# Mutating a minibinder against a UspA domain-containing protein

The target, a UspA domain-containing protein: MFKKILVPVDVSLTTDTQKLLHHAKTLAEQWGSEVDVVSVIPTVGMPIVGSYMTEDFEKSAKSETEAELARQMEIADLHGGRHVLVGTVYDRVIALANSLGVDLILIGAHQPDLKDYLLGSNAARLVRHSAKSVLVLRD

The starting binder, 90 residues long: DDDDKEKILEVTVKYGKYELVIILAFDEDGKVEKLILELLNGLDMVLEIKEFVDKDGNNVLEIYLDGELVFRVEVDKDKNITATVFADDQ

The binder's third strand pairs with the target strand running from Ser133 to Arg138, while nearby side chains reach the surrounding helices and the target's N-terminus. Nothing here is measured: all structures and outcomes are computed predictions. Each design mutates the template, meaning the best design so far.

## Ala25Met, Asn41Val, Gly42Ser and Leu47Asn

Binder Ala25 has no steady contact, Asn41 bonds backbone to backbone with target Arg138, Gly42 grazes His23 and Arg138, and Leu47 rests on Leu135. Would these mutations change predicted binding relative to the template?

Yes, it is far weaker, and the binder cannot be placed reliably. Putting polar asparagine against hydrophobic Leu135 may contribute, but no mutation is isolated.

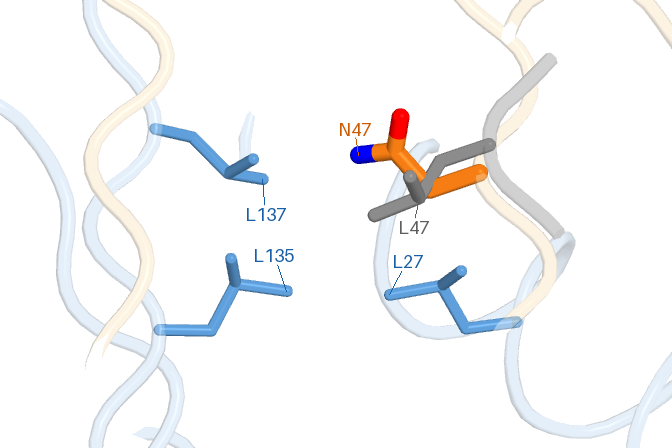
Leu47Asn near target Leu27, Leu135 and Leu137, with the old side chain gray, the new one orange and target residues blue. Dashes in these pictures mark polar contacts in a single prediction; the text follows the consensus of the predictions, so the two can differ.

## Ile36Val

Binder Ile36, in the third strand, touches target Leu119 and Leu126. Does valine reduce predicted affinity?

No, it seems steady, and the template stays. Valine reaches both leucines, suggesting that isoleucine's extra carbon is dispensable.

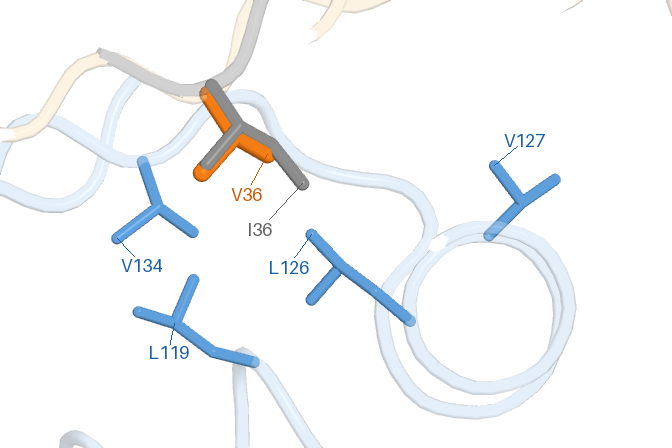
Ile36Val near target Leu119, Leu126, Val127 and Val134.

## Leu39Tyr

Binder Leu39 pairs its backbone with target Val136 and Arg138 and leans on Leu137. Should tyrosine go into the affinity-maturation round?

No; it undermines predicted binding. Tyrosine keeps the pairing, adds contact with Leu135 and hydrogen-bonds to His23, while binder Leu43 leaves Arg138. The large ring may suit this spot poorly despite its added contacts.

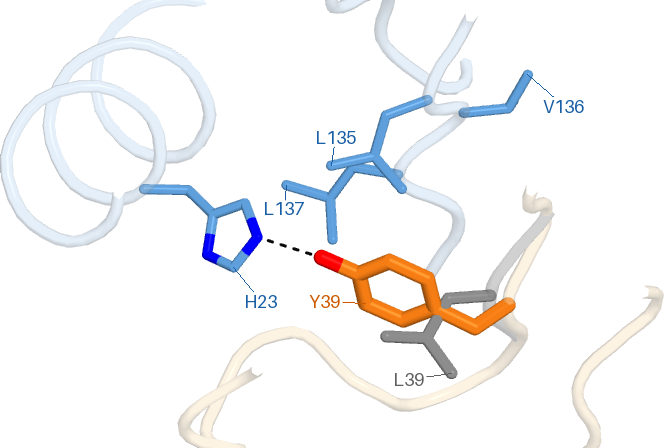
Leu39Tyr near target His23, Leu135, Val136 and Leu137.

## Glu38Arg

Binder Glu38, midway along the pairing strand, forms salt bridges with target Lys115 and Arg138 and touches Val136. Would the arginine variant be a stronger or a weaker candidate?

Far weaker, the prediction says. Arginine still touches Val136, but the salt bridges vanish. A positive charge probably faces repulsion where the acid was attracted.

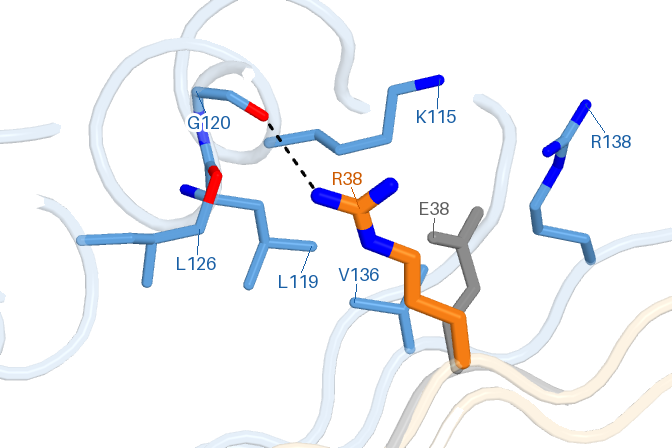
Glu38Arg near target Lys115, Val136 and Arg138.

## Ala25Glu

Binder Ala25 sits in the second strand without a steady target contact. Would glutamate leave the binder's predicted grip any different?

Yes, it is stronger, and this design becomes the template. Glu25 has no steady contact either, though binder Asn41 gains a backbone hydrogen bond with target Asp139. The contacts offer no direct explanation.

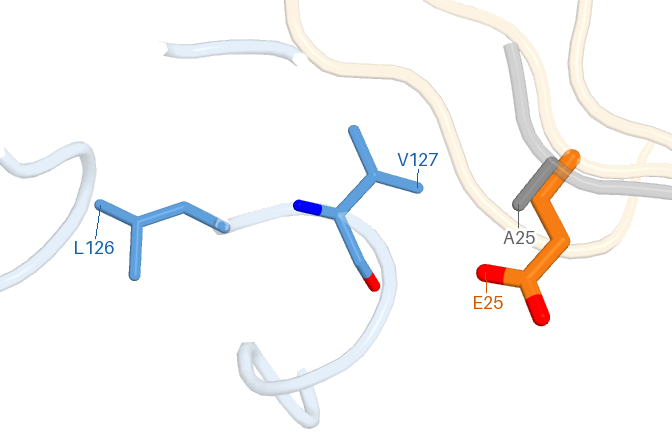
Ala25Glu near target Leu126 and Val127.

## Glu25Leu, Lys34Glu, Leu39Ala and Glu51Asp

Binder Glu25 lacks a steady partner, Lys34 hydrogen-bonds to target Ser130's backbone and touches Lys132, Leu39 leans on Leu137, and Glu51 brushes Met1. Do these mutations reduce predicted affinity?

Yes, it decreases. Glu34 finds a salt bridge with Arg128, but Ala39 loses Leu137 and binder Asn41 loses its bond to Asp139. Leu25 and Asp51 make only glancing contact. Lost hydrophobic contact at 39 may matter, as may undoing Ala25Glu.

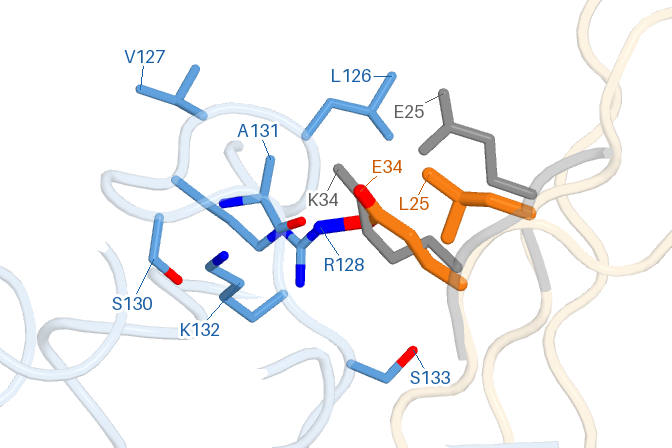
Lys34Glu and Glu25Leu near target Leu126, Arg128, Ser130, Ala131 and Lys132.

## Lys34Leu, Ile36Val, Leu40Arg and Gly42Pro

Binder Lys34 contacts target Ser130 and Lys132, Ile36 touches Leu119, Leu40 lies against Arg138, and loop residue Gly42 bonds to Arg138's backbone. Should this set go into affinity maturation?

Yes; it boosts predicted binding and becomes the template. The binder shifts: Leu34's backbone bonds to Ser133, Val36 keeps Leu119, Pro42 settles against His23 and Leu137, and binder Leu47 reaches Trp31. Arg40 lies against Arg138 despite their like charges. Proline may stiffen the loop and add hydrophobic contact, but the gain belongs to the whole set.

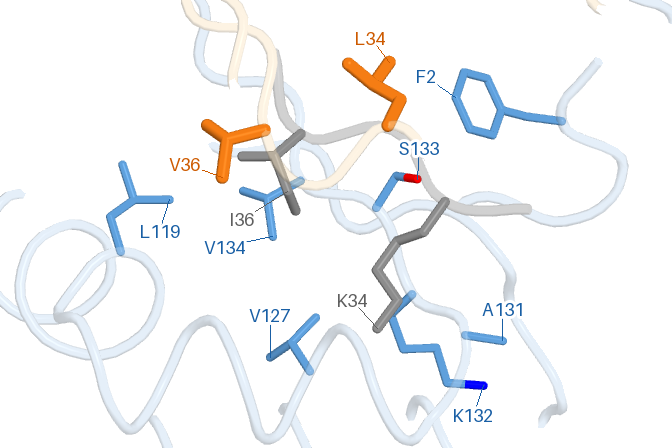
Lys34Leu and Ile36Val near target Leu119, Lys132, Ser133 and Val134.

## Leu35Asp, Leu39Glu, Arg40Glu and Leu47Met

Binder Leu35 and Leu39 pair with the target strand, Arg40 lies against Arg138, and Leu47, in the fourth strand, touches Trp31 and Leu135. Would this variant be a stronger or a weaker candidate?

Far weaker in the model, which finds no dependable placement. Acids at 35 and 39 plausibly disrupt a strand that relies on hydrophobic side chains, although the individual effects are unknown.

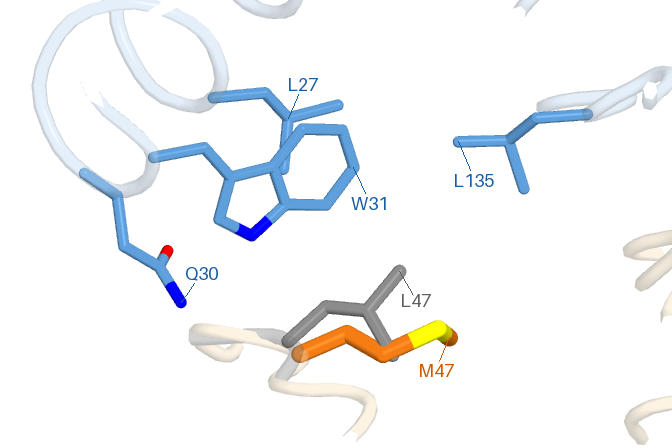
Leu47Met, laid onto the template's pose, near target Leu27, Gln30, Trp31 and Leu135.

## Leu39Ile

Binder Leu39 still pairs with target Val136 and Arg138 and touches Leu137. Would isoleucine alter predicted binding?

Yes, it strengthens it, and this design is the new template. Ile39 keeps the pairing and now contacts Leu135, while binder Arg40 reaches Asp139 and Met45's backbone bonds to Gln30. Tyrosine also reached Leu135, so the likelier advantage is isoleucine's compact, beta-branched shape, which favors strands.

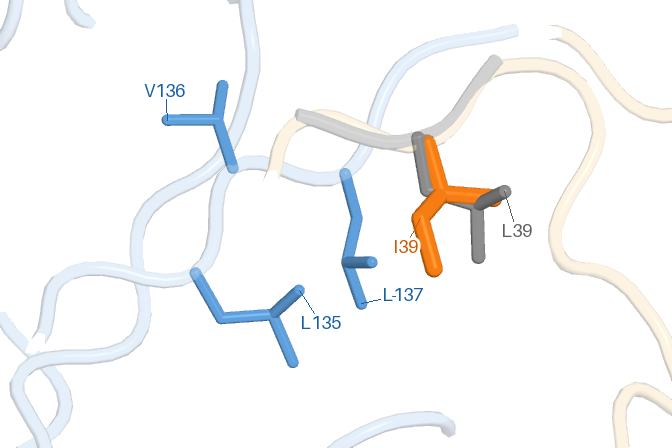
Leu39Ile near target Leu135, Val136 and Leu137.

## Leu35Phe, Leu37Glu, Arg40Lys and Ile49Tyr

Binder Leu35 and Leu37 pair with the target strand, Leu37 also covering Leu135. Arg40 contacts Arg138 and Asp139, and Ile49 touches Met1 and Phe2. Do these mutations reduce predicted affinity?

Yes, sharply, and no trustworthy arrangement emerges. Burying glutamate against Leu135 is one suspect, but the larger rings or the lysine could also contribute.

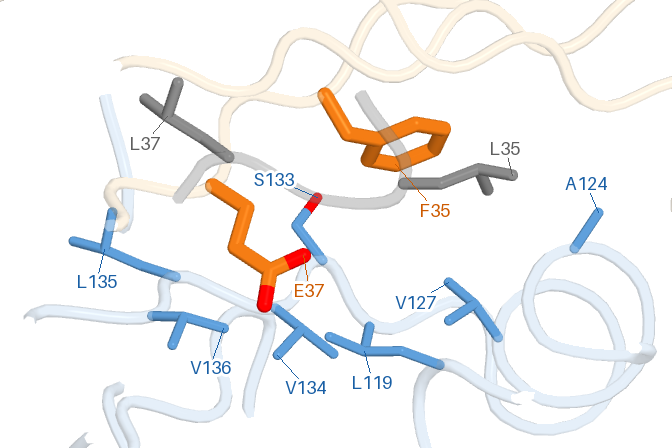
Leu37Glu and Leu35Phe, laid onto the template's pose, near target Ser133, Val134, Leu135 and Val136.

## Asn41Lys

Binder Asn41, in the loop just past the pairing strand, bonds backbone to backbone with target Arg138. Should lysine go into affinity maturation?

No; it badly undermines predicted binding. Lys41 only skims Arg138, binder Arg40 loses Asp139, and Pro42 leaves His23, despite new contacts nearby with Leu137. Asparagine may support the loop's shape, and another positive charge near Arg138 may be unwelcome.

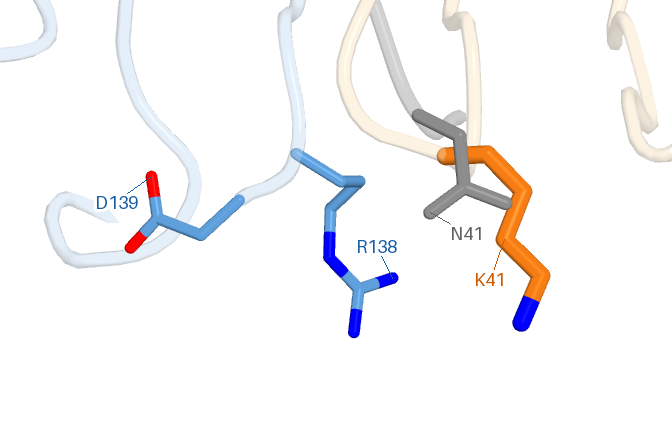
Asn41Lys near target Arg138 and Asp139.

## Glu38Arg on the current template

Binder Glu38 still bridges target Lys115 and Arg138, now with Ile39 and Arg40 following it. Would the arginine variant be a stronger or a weaker candidate here?

Far weaker, as modelled, with no reliable position on the target. A large loss on both templates supports the inference that this basic patch needs an acidic partner.

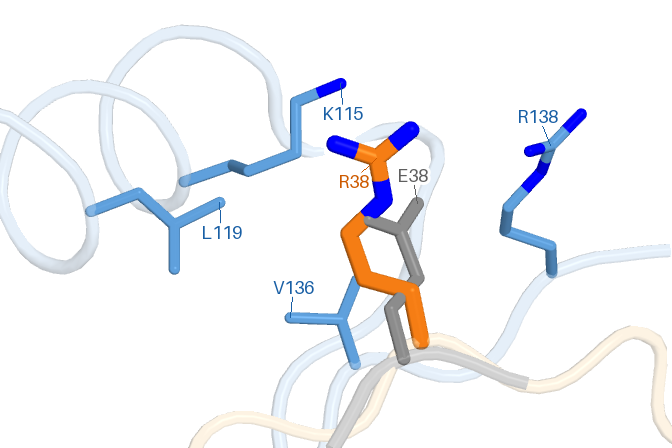
Glu38Arg near target Lys115, Leu119, Val136 and Arg138.

## Ile39Arg, Arg40Tyr, Asn41Ala and Leu47Val

Binder Ile39 touches target Leu135, Arg40 hydrogen-bonds to Asp139's backbone, Asn41 pairs with Arg138, and Leu47 contacts Gln30, Trp31 and Leu135. Would these mutations change predicted binding?

Yes, it is much weaker, and the binder's placement becomes uncertain. Arginine at 39 would bring charge onto a hydrophobic surface, though any of the mutations could share the blame.

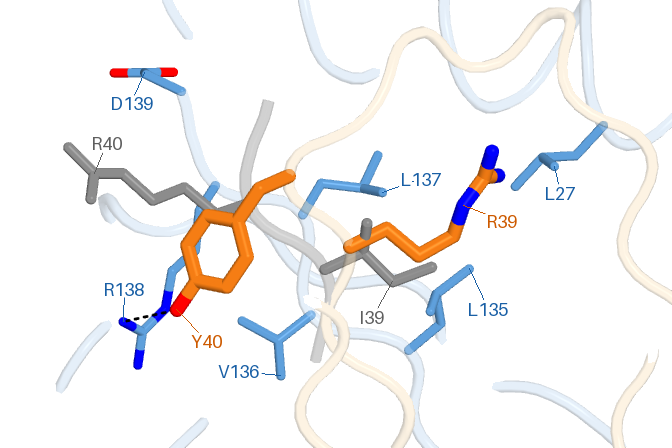
Ile39Arg and Arg40Tyr near target Leu135, Leu137, Arg138 and Asp139.

## Glu25Gln, Asn41Arg, Leu43Tyr and Met45Asn

In this template, binder Glu25 forms a salt bridge with target Arg128. In the loop, Asn41 pairs with Arg138, Leu43 brushes His22 and His23, and Met45's backbone bonds to Gln30. Do these mutations reduce predicted affinity?

Yes, greatly. Gln25 touches Arg128 without a salt bridge, and Asn45 only grazes Gln30. Arg41 keeps its backbone bond and Tyr43 meets His23, but binder Pro42 loses His23 and Arg40 loses its bond to Asp139. Those losses echo Asn41Lys, so a disturbed loop may compound the missing charge pair.

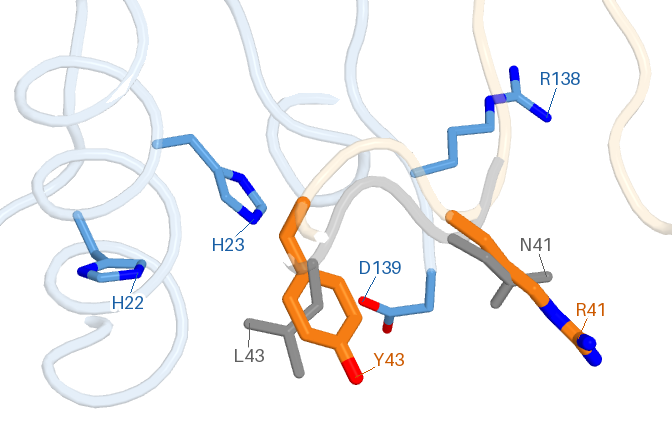
Asn41Arg and Leu43Tyr near target His22, His23, Arg138 and Asp139.

## Arg40Gln

Binder Arg40 ends the pairing strand, lying against target Arg138 and hydrogen-bonding to Asp139's backbone. Should glutamine go into affinity maturation?

No; predicted binding declines. Gln40 has only faint contact with Arg138 and loses Asp139, while binder Pro42 slips off His23 and Leu137. Arginine's reach to the target's acidic last residue may outweigh repulsion from Arg138 and help position the loop.

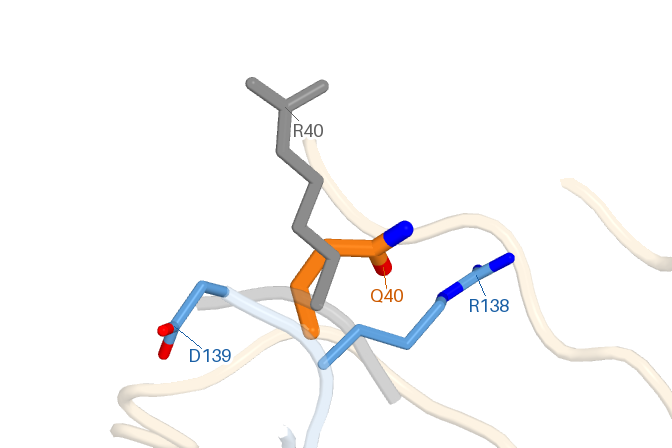
Arg40Gln near target Arg138 and Asp139.

## Ile49Leu

Binder Ile49, in the fourth strand, rests on target Met1 and Phe2. Would the leucine variant be a stronger or a weaker candidate?

Neither; it is predicted to be about equivalent, and the template stays. Leucine touches the same residues, suggesting that this patch accepts either branching pattern.

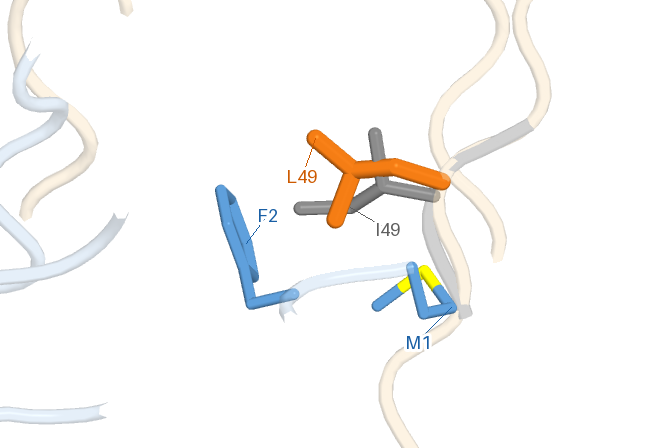
Ile49Leu near target Met1 and Phe2.

## What the target wants from a binder

The best design overall carries Ala25Glu, Lys34Leu, Ile36Val, Leu39Ile, Leu40Arg and Gly42Pro. Its interface is confidently modelled, and it is predicted to bind far better than the start.

Its sequence: DDDDKEKILEVTVKYGKYELVIILEFDEDGKVELLVLEIRNPLDMVLEIKEFVDKDGNNVLEIYLDGELVFRVEVDKDKNITATVFADDQ

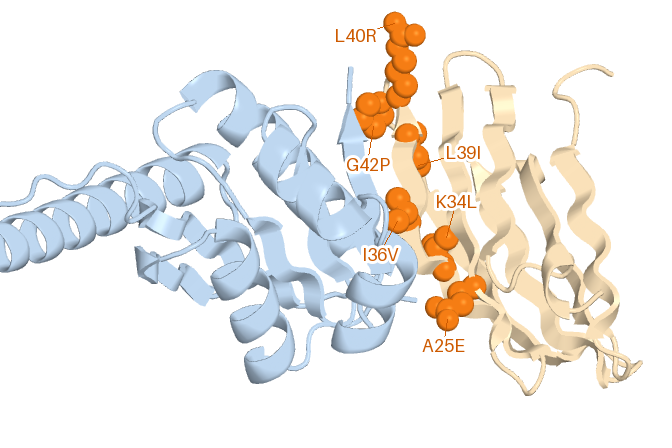
The final complex, with the target pale blue, the binder pale orange and side chains that differ from the start as orange spheres.

The predictions favor a binder strand, residues 34 to 40, paired with target Ser133 to Arg138. Binder Leu37, Ile39 and Leu47 form a hydrophobic cover over target Leu135, and at 39 isoleucine beats leucine, which beats tyrosine. Valine or isoleucine serves at 36 against target Leu119, and isoleucine or leucine at 49 against Met1 and Phe2.

Among polar positions, they favor glutamate at binder 38 for target Lys115 and Arg138, and glutamate at 25, which ultimately meets Arg128. Arginine is preferred to glutamine at 40, and asparagine to lysine at 41. Pro42 lies against target His23 and Leu137, though its contribution is never isolated.

The predictions argue most clearly against positive charge at binder 38 or 41 and a bulky ring at 39. Charged residues at 35, 37 or 39 also look unfavorable, but that evidence comes only from combined mutations.